# A minibinder against a Cloacibacillus endopeptidase

The target is an endopeptidase from Cloacibacillus.

Target sequence: MKNNEEYRKEIAEKNRQRREEEINDLRAVLSSVSGRRFIWRLLERGGVFRSSFNAESDSYTAFNEGRRNLGLLVLNDILEADLDAFTLMQEEAKVQADLAKQEKS

Starting binder: DEEEREAAELEAKLIKTAEVLRKMRRQGMLSAEDAKEVLYYQADRYAARVGDGEVVSQLYETVDALLASDQ

Structure prediction before any mutation:
Amino acid sequence: MKNNEEYRKEIAEKNRQRREEEINDLRAVLSSVSGRRFIWRLLERGGVFRSSFNAESDSYTAFNEGRRNLGLLVLNDILEADLDAFTLMQEEAKVQADLAKQEKS
Amino acid sequence: DEEEREAAELEAKLIKTAEVLRKMRRQGMLSAEDAKEVLYYQADRYAARVGDGEVVSQLYETVDALLASDQ
């Protein structure tokens, strides 16, 4: 009969395997430019980056909090999966913003 | 011994995550409360994958220490 420590370790291992698959899926998405751009748009649309929120109507609601919370969970997933990919996403977003400024002038 | 190595690995990951979150806060991209939520989400996920209650307790102590040092 397994003791409590053995049962806890078995559950933890199943959780570890499941999370590894989830993380590998995310790493695959983050390995391409289009994948990184897609995820970045989700973070922006979720309101994770407060500076990207329009103040046009800032009625604070449970819906907006829930949408933001999902974005924060996605941010956490990225940081767990590949910190370097997140840095690259920030640099890519900055390059796109700089290019848009040059086109305007 | 295995537990000590596991705890050190997860602590190192939390520290690196906290550094990235700290930079985002300085850039104005996240509030302190948002950074706190993200760090606790990571600790929660590590806790679900750890079979040792002492390692779980240490994860949350690490998060609390990291958040206190940000003040």

All structures and outcomes here are computed rather than measured, with each mutation judged at a predicted interface.

## The end of binder helix 2

The first variant pairs R45Q with G51P. Binder R45 forms a salt bridge with target D77 but lies against the positively charged target R19, while G51, in the following loop, grazes target R8, K9 and A12. Predicted affinity rises, and this variant becomes the current lead. Q45 hydrogen-bonds to R19, and P51 rests against all three of the glycine's neighbours, with a backbone hydrogen bond to R8. Relief of repulsion and a stiffer loop may both contribute.

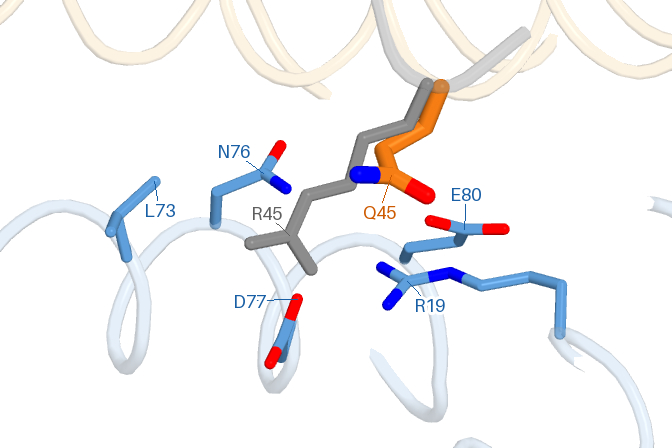
R45Q near target R19 and D77, with the old side chain gray, the new one orange and target residues blue. In every panel, a dashed line is a polar contact in that particular model; only those that persist from model to model count as bonds in the text.

R49I replaces a binder arginine that lies along target N15, R16 and R19 and forms a salt bridge with target E80. The variant is inferior by the score and is dropped. I49 keeps N15 and R16 but reaches neither R19 nor E80, and several contacts shift elsewhere. A short, branched hydrocarbon probably suits this polar patch poorly.

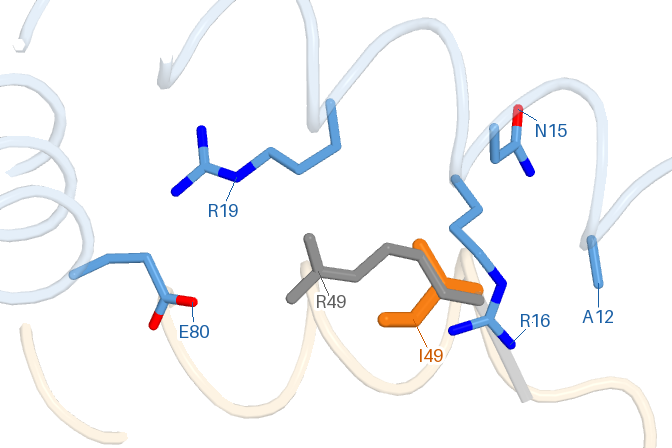
R49I beside target N15, R16, R19 and E80.

## The start of helix 2 and the surrounding contacts

Binder D34 forms a salt bridge with target R68 and touches target L72. Lengthening it with D34E is predicted to impair binding severely, so aspartate stays. E34 still pairs with R68, but both it and binder Y41 lose contact with L72. Since the charge is unchanged, the site appears sensitive to side-chain length.

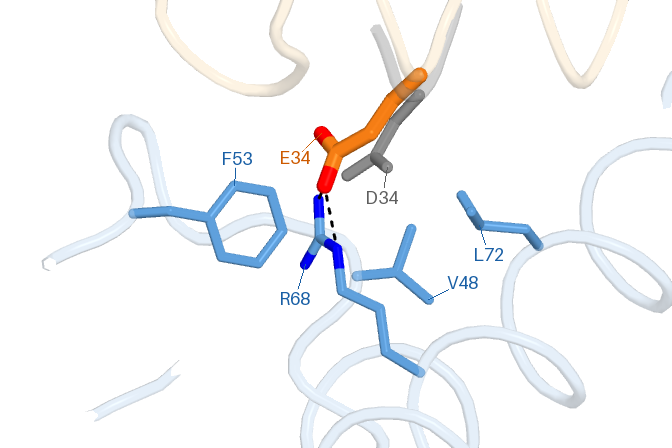
D34E beside target R68 and L72.

The next variant combines K16Y, G28F and D34W. In the current lead, K16 touches target L83, G28 skims target S51, and D34 engages target R68 and L72. Predicted affinity falls steeply, and none of the mutations is kept. The binder cannot be placed reliably, so there are no new contacts to interpret. Loss of the salt bridge or crowding by any of the rings could be responsible.

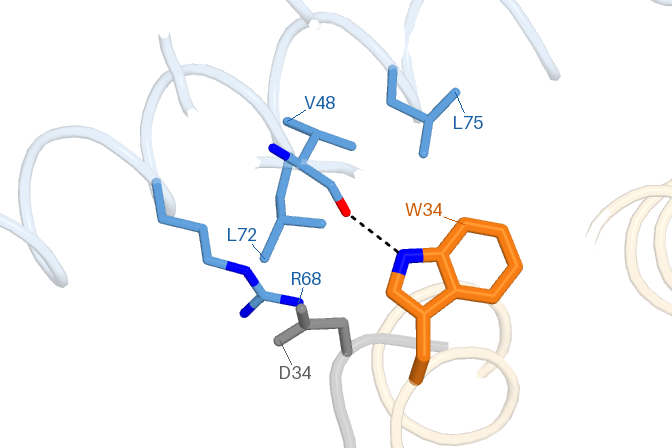
D34W with target V48, R68, L72 and L75.

T17I, L30I and R49Q arrive together. Binder T17 in helix 1 meets target L79, L30 in the loop meets target L75, and R49 spans target N15, R16, R19 and E80. The combination is superior by the score and becomes the current lead. I17 keeps L79, I30 shifts to target V48, and Q49 retains N15, R16 and R19, while binder Q42 now hydrogen-bonds to E80. Unlike isoleucine, glutamine at 49 removes the positive charge without giving up R19. That may help, although its share cannot be separated from those of I17 and I30.

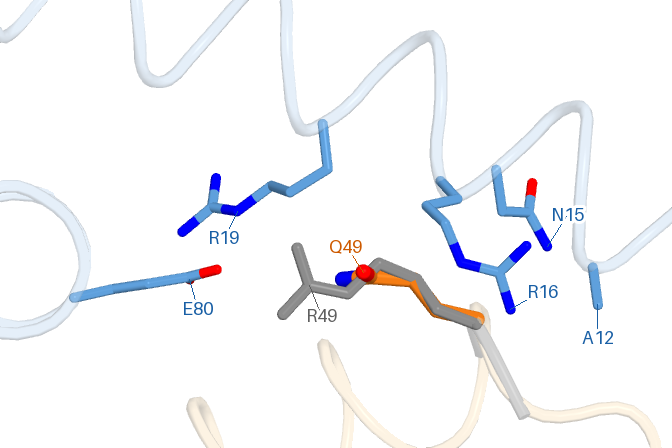
R49Q beside target N15, R16, R19 and E80.

V20I and D34Q alter a binder valine touching target F86 and the aspartate that, in this lead, bridges to both target R50 and R68. Predicted affinity drops sharply, and the pair is discarded. I20 trades F86 for target L79 and L83, while Q34 lies against target R68 and L72 with no salt bridge. Together with D34E, this suggests that position 34 needs both negative charge and short reach, though V20I may share the blame.

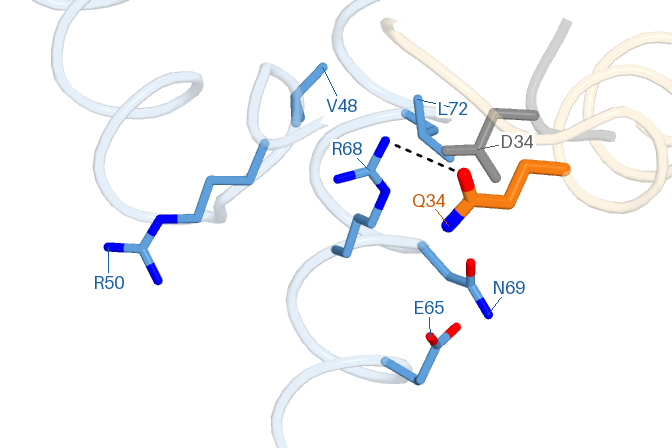
D34Q among target R50, R68 and L72.

## The rim at target R8 and R16

E6R reverses the charge of a binder helix 1 residue that only brushes target R16. It is predicted to impair binding and is not retained. R6 puts its positive charge near R16, so a weak attraction has probably become a repulsion.

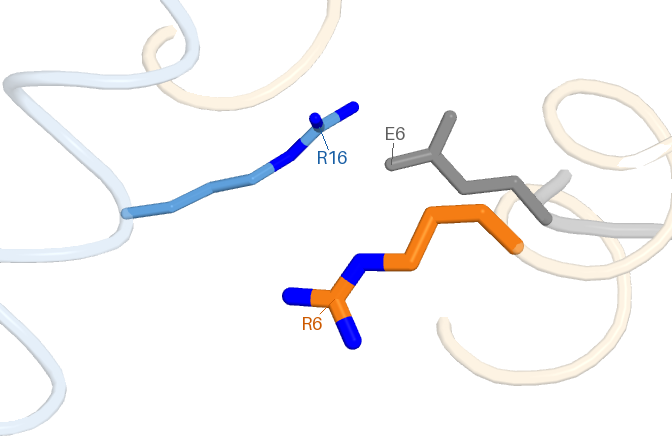
E6R near target R16.

Binder G53, in helix 3, has no persistent contact with the target. With G53P, predicted affinity is essentially unchanged, and the current lead keeps its glycine. The proline does reach target R8, but this added contact seems to bring little net benefit.

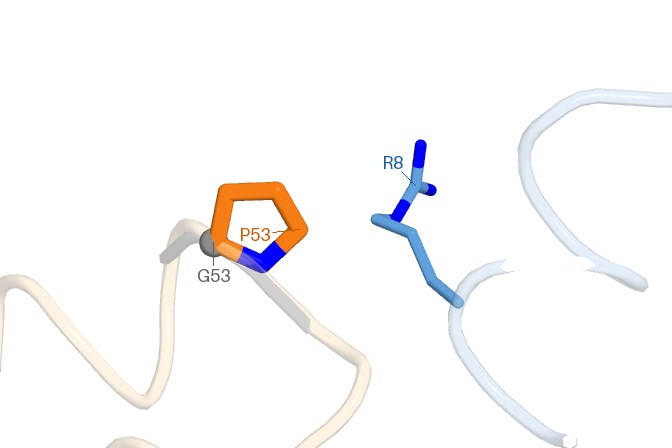
G53P near target R8.

## Helix 2 along target N76 and E80

Q42Y is tried with A48T. Binder Q42 lies against target N76 and E80 and hydrogen-bonds to both, the N76 bond involving backbone; A48 touches target N15 and makes a backbone hydrogen bond to it. The variant is far inferior by the score and is set aside. No dependable bound arrangement emerges. Both replacements are bulkier and may not fit where the helix approaches the target, but neither is tested alone.

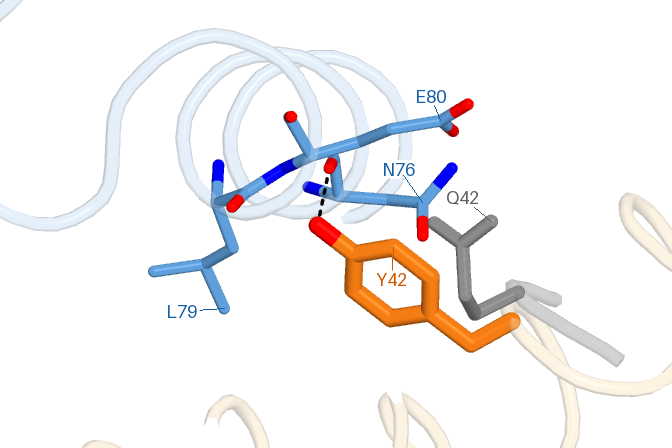
Q42Y with target N76, L79 and E80.

Another variant carries L21Q, Y41R and Q42H. Binder L21 contacts target L79, Y41 covers target L72, L73 and N76, and Q42 links target N76 and E80. These mutations are predicted to impair binding greatly, leaving the current lead in place. Q21 and H42 each hydrogen-bond to N76, and R41 touches target N69 and L73, but these positions give up L79, L72 and E80. Binder I17 and V20 also lose hydrophobic contacts. The new polar bonds apparently cannot repay so much lost packing.

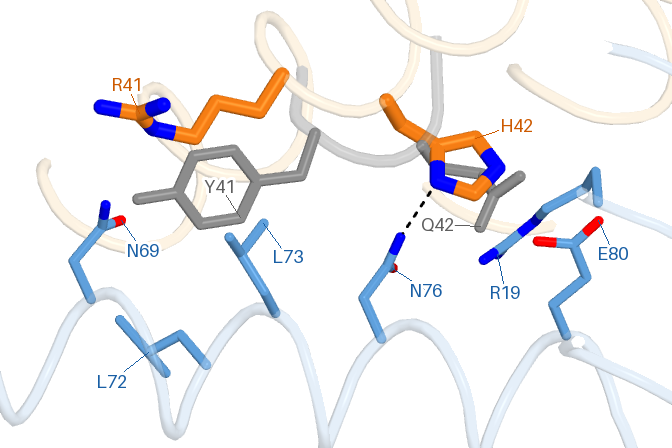
Y41R and Q42H among target N69, L72, L73, N76 and E80.

## The binder loop at target W40 and F49

E6R returns, now with M29I. Binder E6 sits at the fringe of target R16, while M29 nestles against target W40 and F49 and shares a backbone-to-backbone hydrogen bond with target R50. Predicted affinity falls, and neither mutation is adopted. R6 now presses against the like-charged R16, and I29 keeps F49 and the backbone bond but loses W40. Either change could carry a cost.

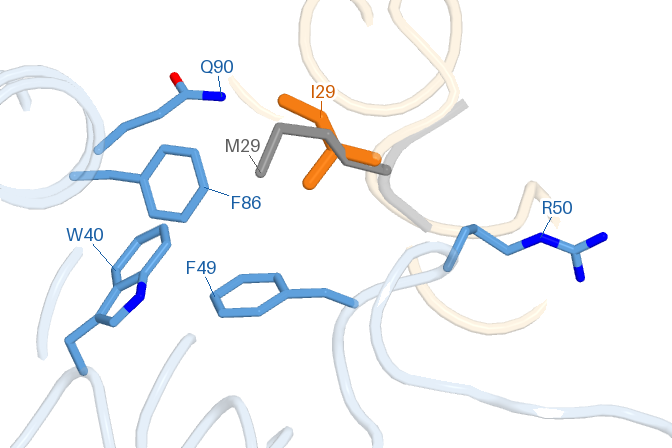
M29I with target W40, F49, R50 and F86.

M29I alone isolates the change to the methionine that touches target W40, F49 and R50. This variant is also inferior by the score, and M29 stays. I29 contacts only F49, this time without the backbone bond to R50. Methionine's long, flexible chain probably reaches the tryptophan in a way that a residue branched near the backbone cannot.

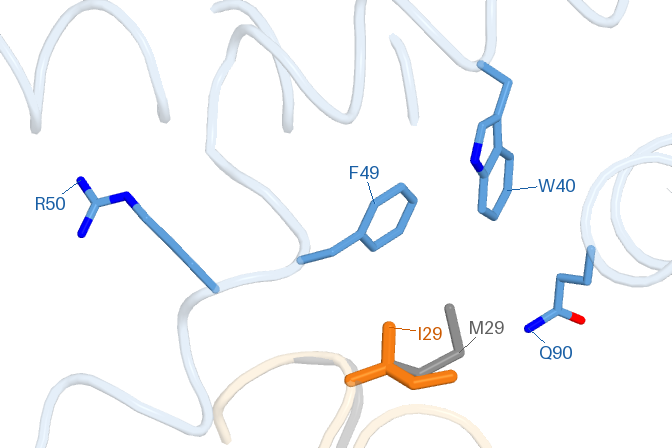
M29I beside target W40, F49 and R50.

M29V changes the same loop residue, accompanied by Y41I and Q45N. Binder Y41 lies over target L72, L73 and N76, and Q45 rests on target R19. The score shows no appreciable difference, so the current lead stands. V29 keeps only target F49, I41 loses L72, and N45 scarcely reaches the target, while binder V20 regains target L83. The contacts do not explain why these losses are tolerated. Another mutation may offset a cost at position 29, but contact with target W40 is evidently not indispensable.

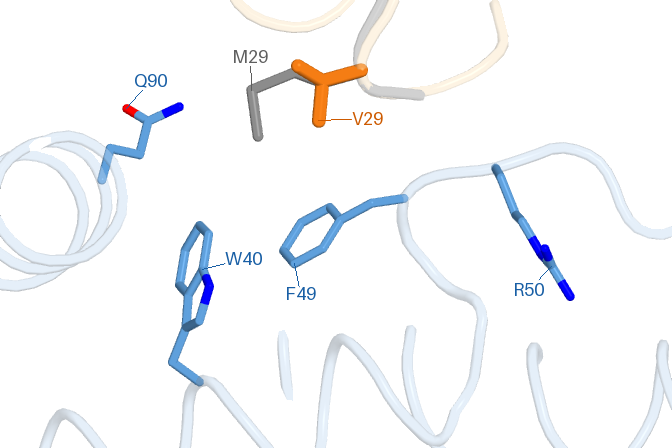
M29V beside target W40, F49 and R50.

## The target helix from R68 to E80

E37R reverses the charge of a binder helix 2 glutamate that leans on target L72. The mutation is predicted to improve binding and joins the current lead. R37 gives up the L72 contact and sits near target R68, a pairing that would ordinarily be repulsive. Elsewhere, binder V20 picks up target L83, but that also happens in the preceding variant, so the contacts offer no clear reason for the gain.

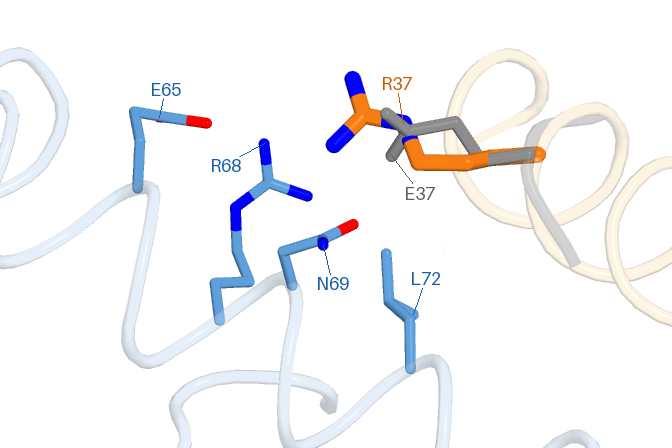
E37R near target E65, R68, N69 and L72.

E6R is next combined with Q42N. In this lead, E6 has no stable target partner, whereas Q42 hydrogen-bonds to target N76 and E80. Predicted affinity declines, and the variant is not carried forward. R6 again approaches target R16, and the shorter N42 adds a hydrogen bond to N76 but loses E80. Since E6R is unfavourable alone in an earlier lead, the asparagine's part is uncertain.

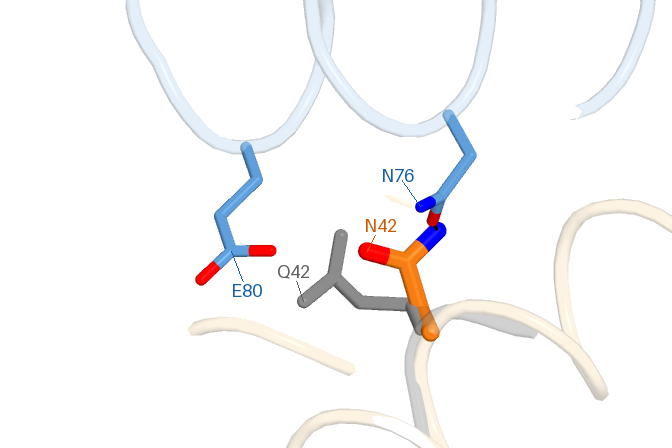
Q42N beside target N76 and E80.

Pairing M29I with Q42N changes both the binder's loop contact with target W40, F49 and R50 and its helix contact with target N76 and E80. The result is far inferior by the score, and both mutations are rejected. I29 holds only F49, N42 holds only N76, and binder V20 and M24 lose target F86 and F49 respectively. The fall is larger than for M29I alone in the earlier lead, which suggests that shortening residue 42 adds a cost of its own.

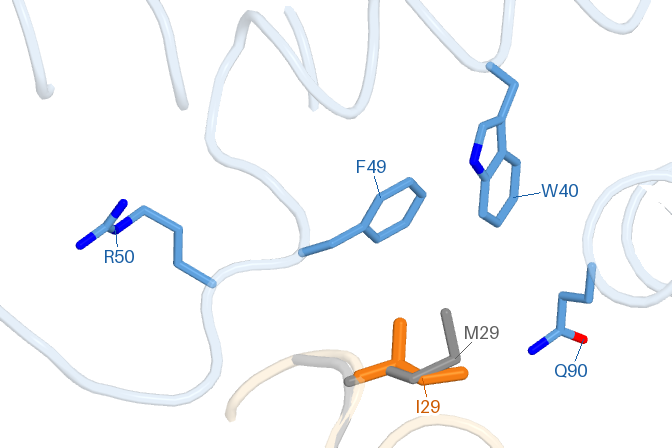
M29I with target W40, F49, R50 and Q90.

## The interface as a whole

The best design carries T17I, L30I, E37R, R45Q, R49Q and G51P. Its predicted affinity is far above that of the starting binder, and its interface is modelled with confidence.

Final binder: DEEEREAAELEAKLIKIAEVLRKMRRQGMISAEDAKRVLYYQADQYAAQVPDGEVVSQLYETVDALLASDQ

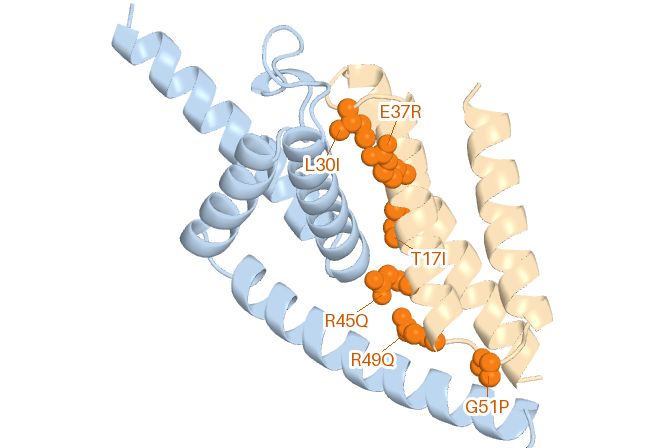
The final complex, with the target pale blue, the binder pale orange and side chains that differ from the start as orange spheres.

The predictions favour a hydrophobic binder face in which I17, V20, L21 and M24 cover target F49, L75, L79, L83 and F86. In the adjoining loop, binder I30 meets target V48, and position 29 prefers methionine, which reaches target W40, to isoleucine. Along helix 2, the clearest preference is for a short, acidic aspartate at 34, facing target R68. Binder V38 and Y41 cover the surface around target L72 and N76, and a glutamine at 42 spans target N76 and E80.

Against the target's basic stretch from R8 to R19, the predictions favour neutral, polar glutamines at binder positions 45 and 49 and a proline at 51, although each arrives alongside other mutations. Arginine is favoured at 37 for reasons that remain unclear. The changes to avoid, by the same predictions, are replacing D34, placing arginine at 6 or isoleucine at 49, and combinations that enlarge residues 42 and 48, break the link from 42 to target E80, or trade the packing at 21 and 41 for polar side chains.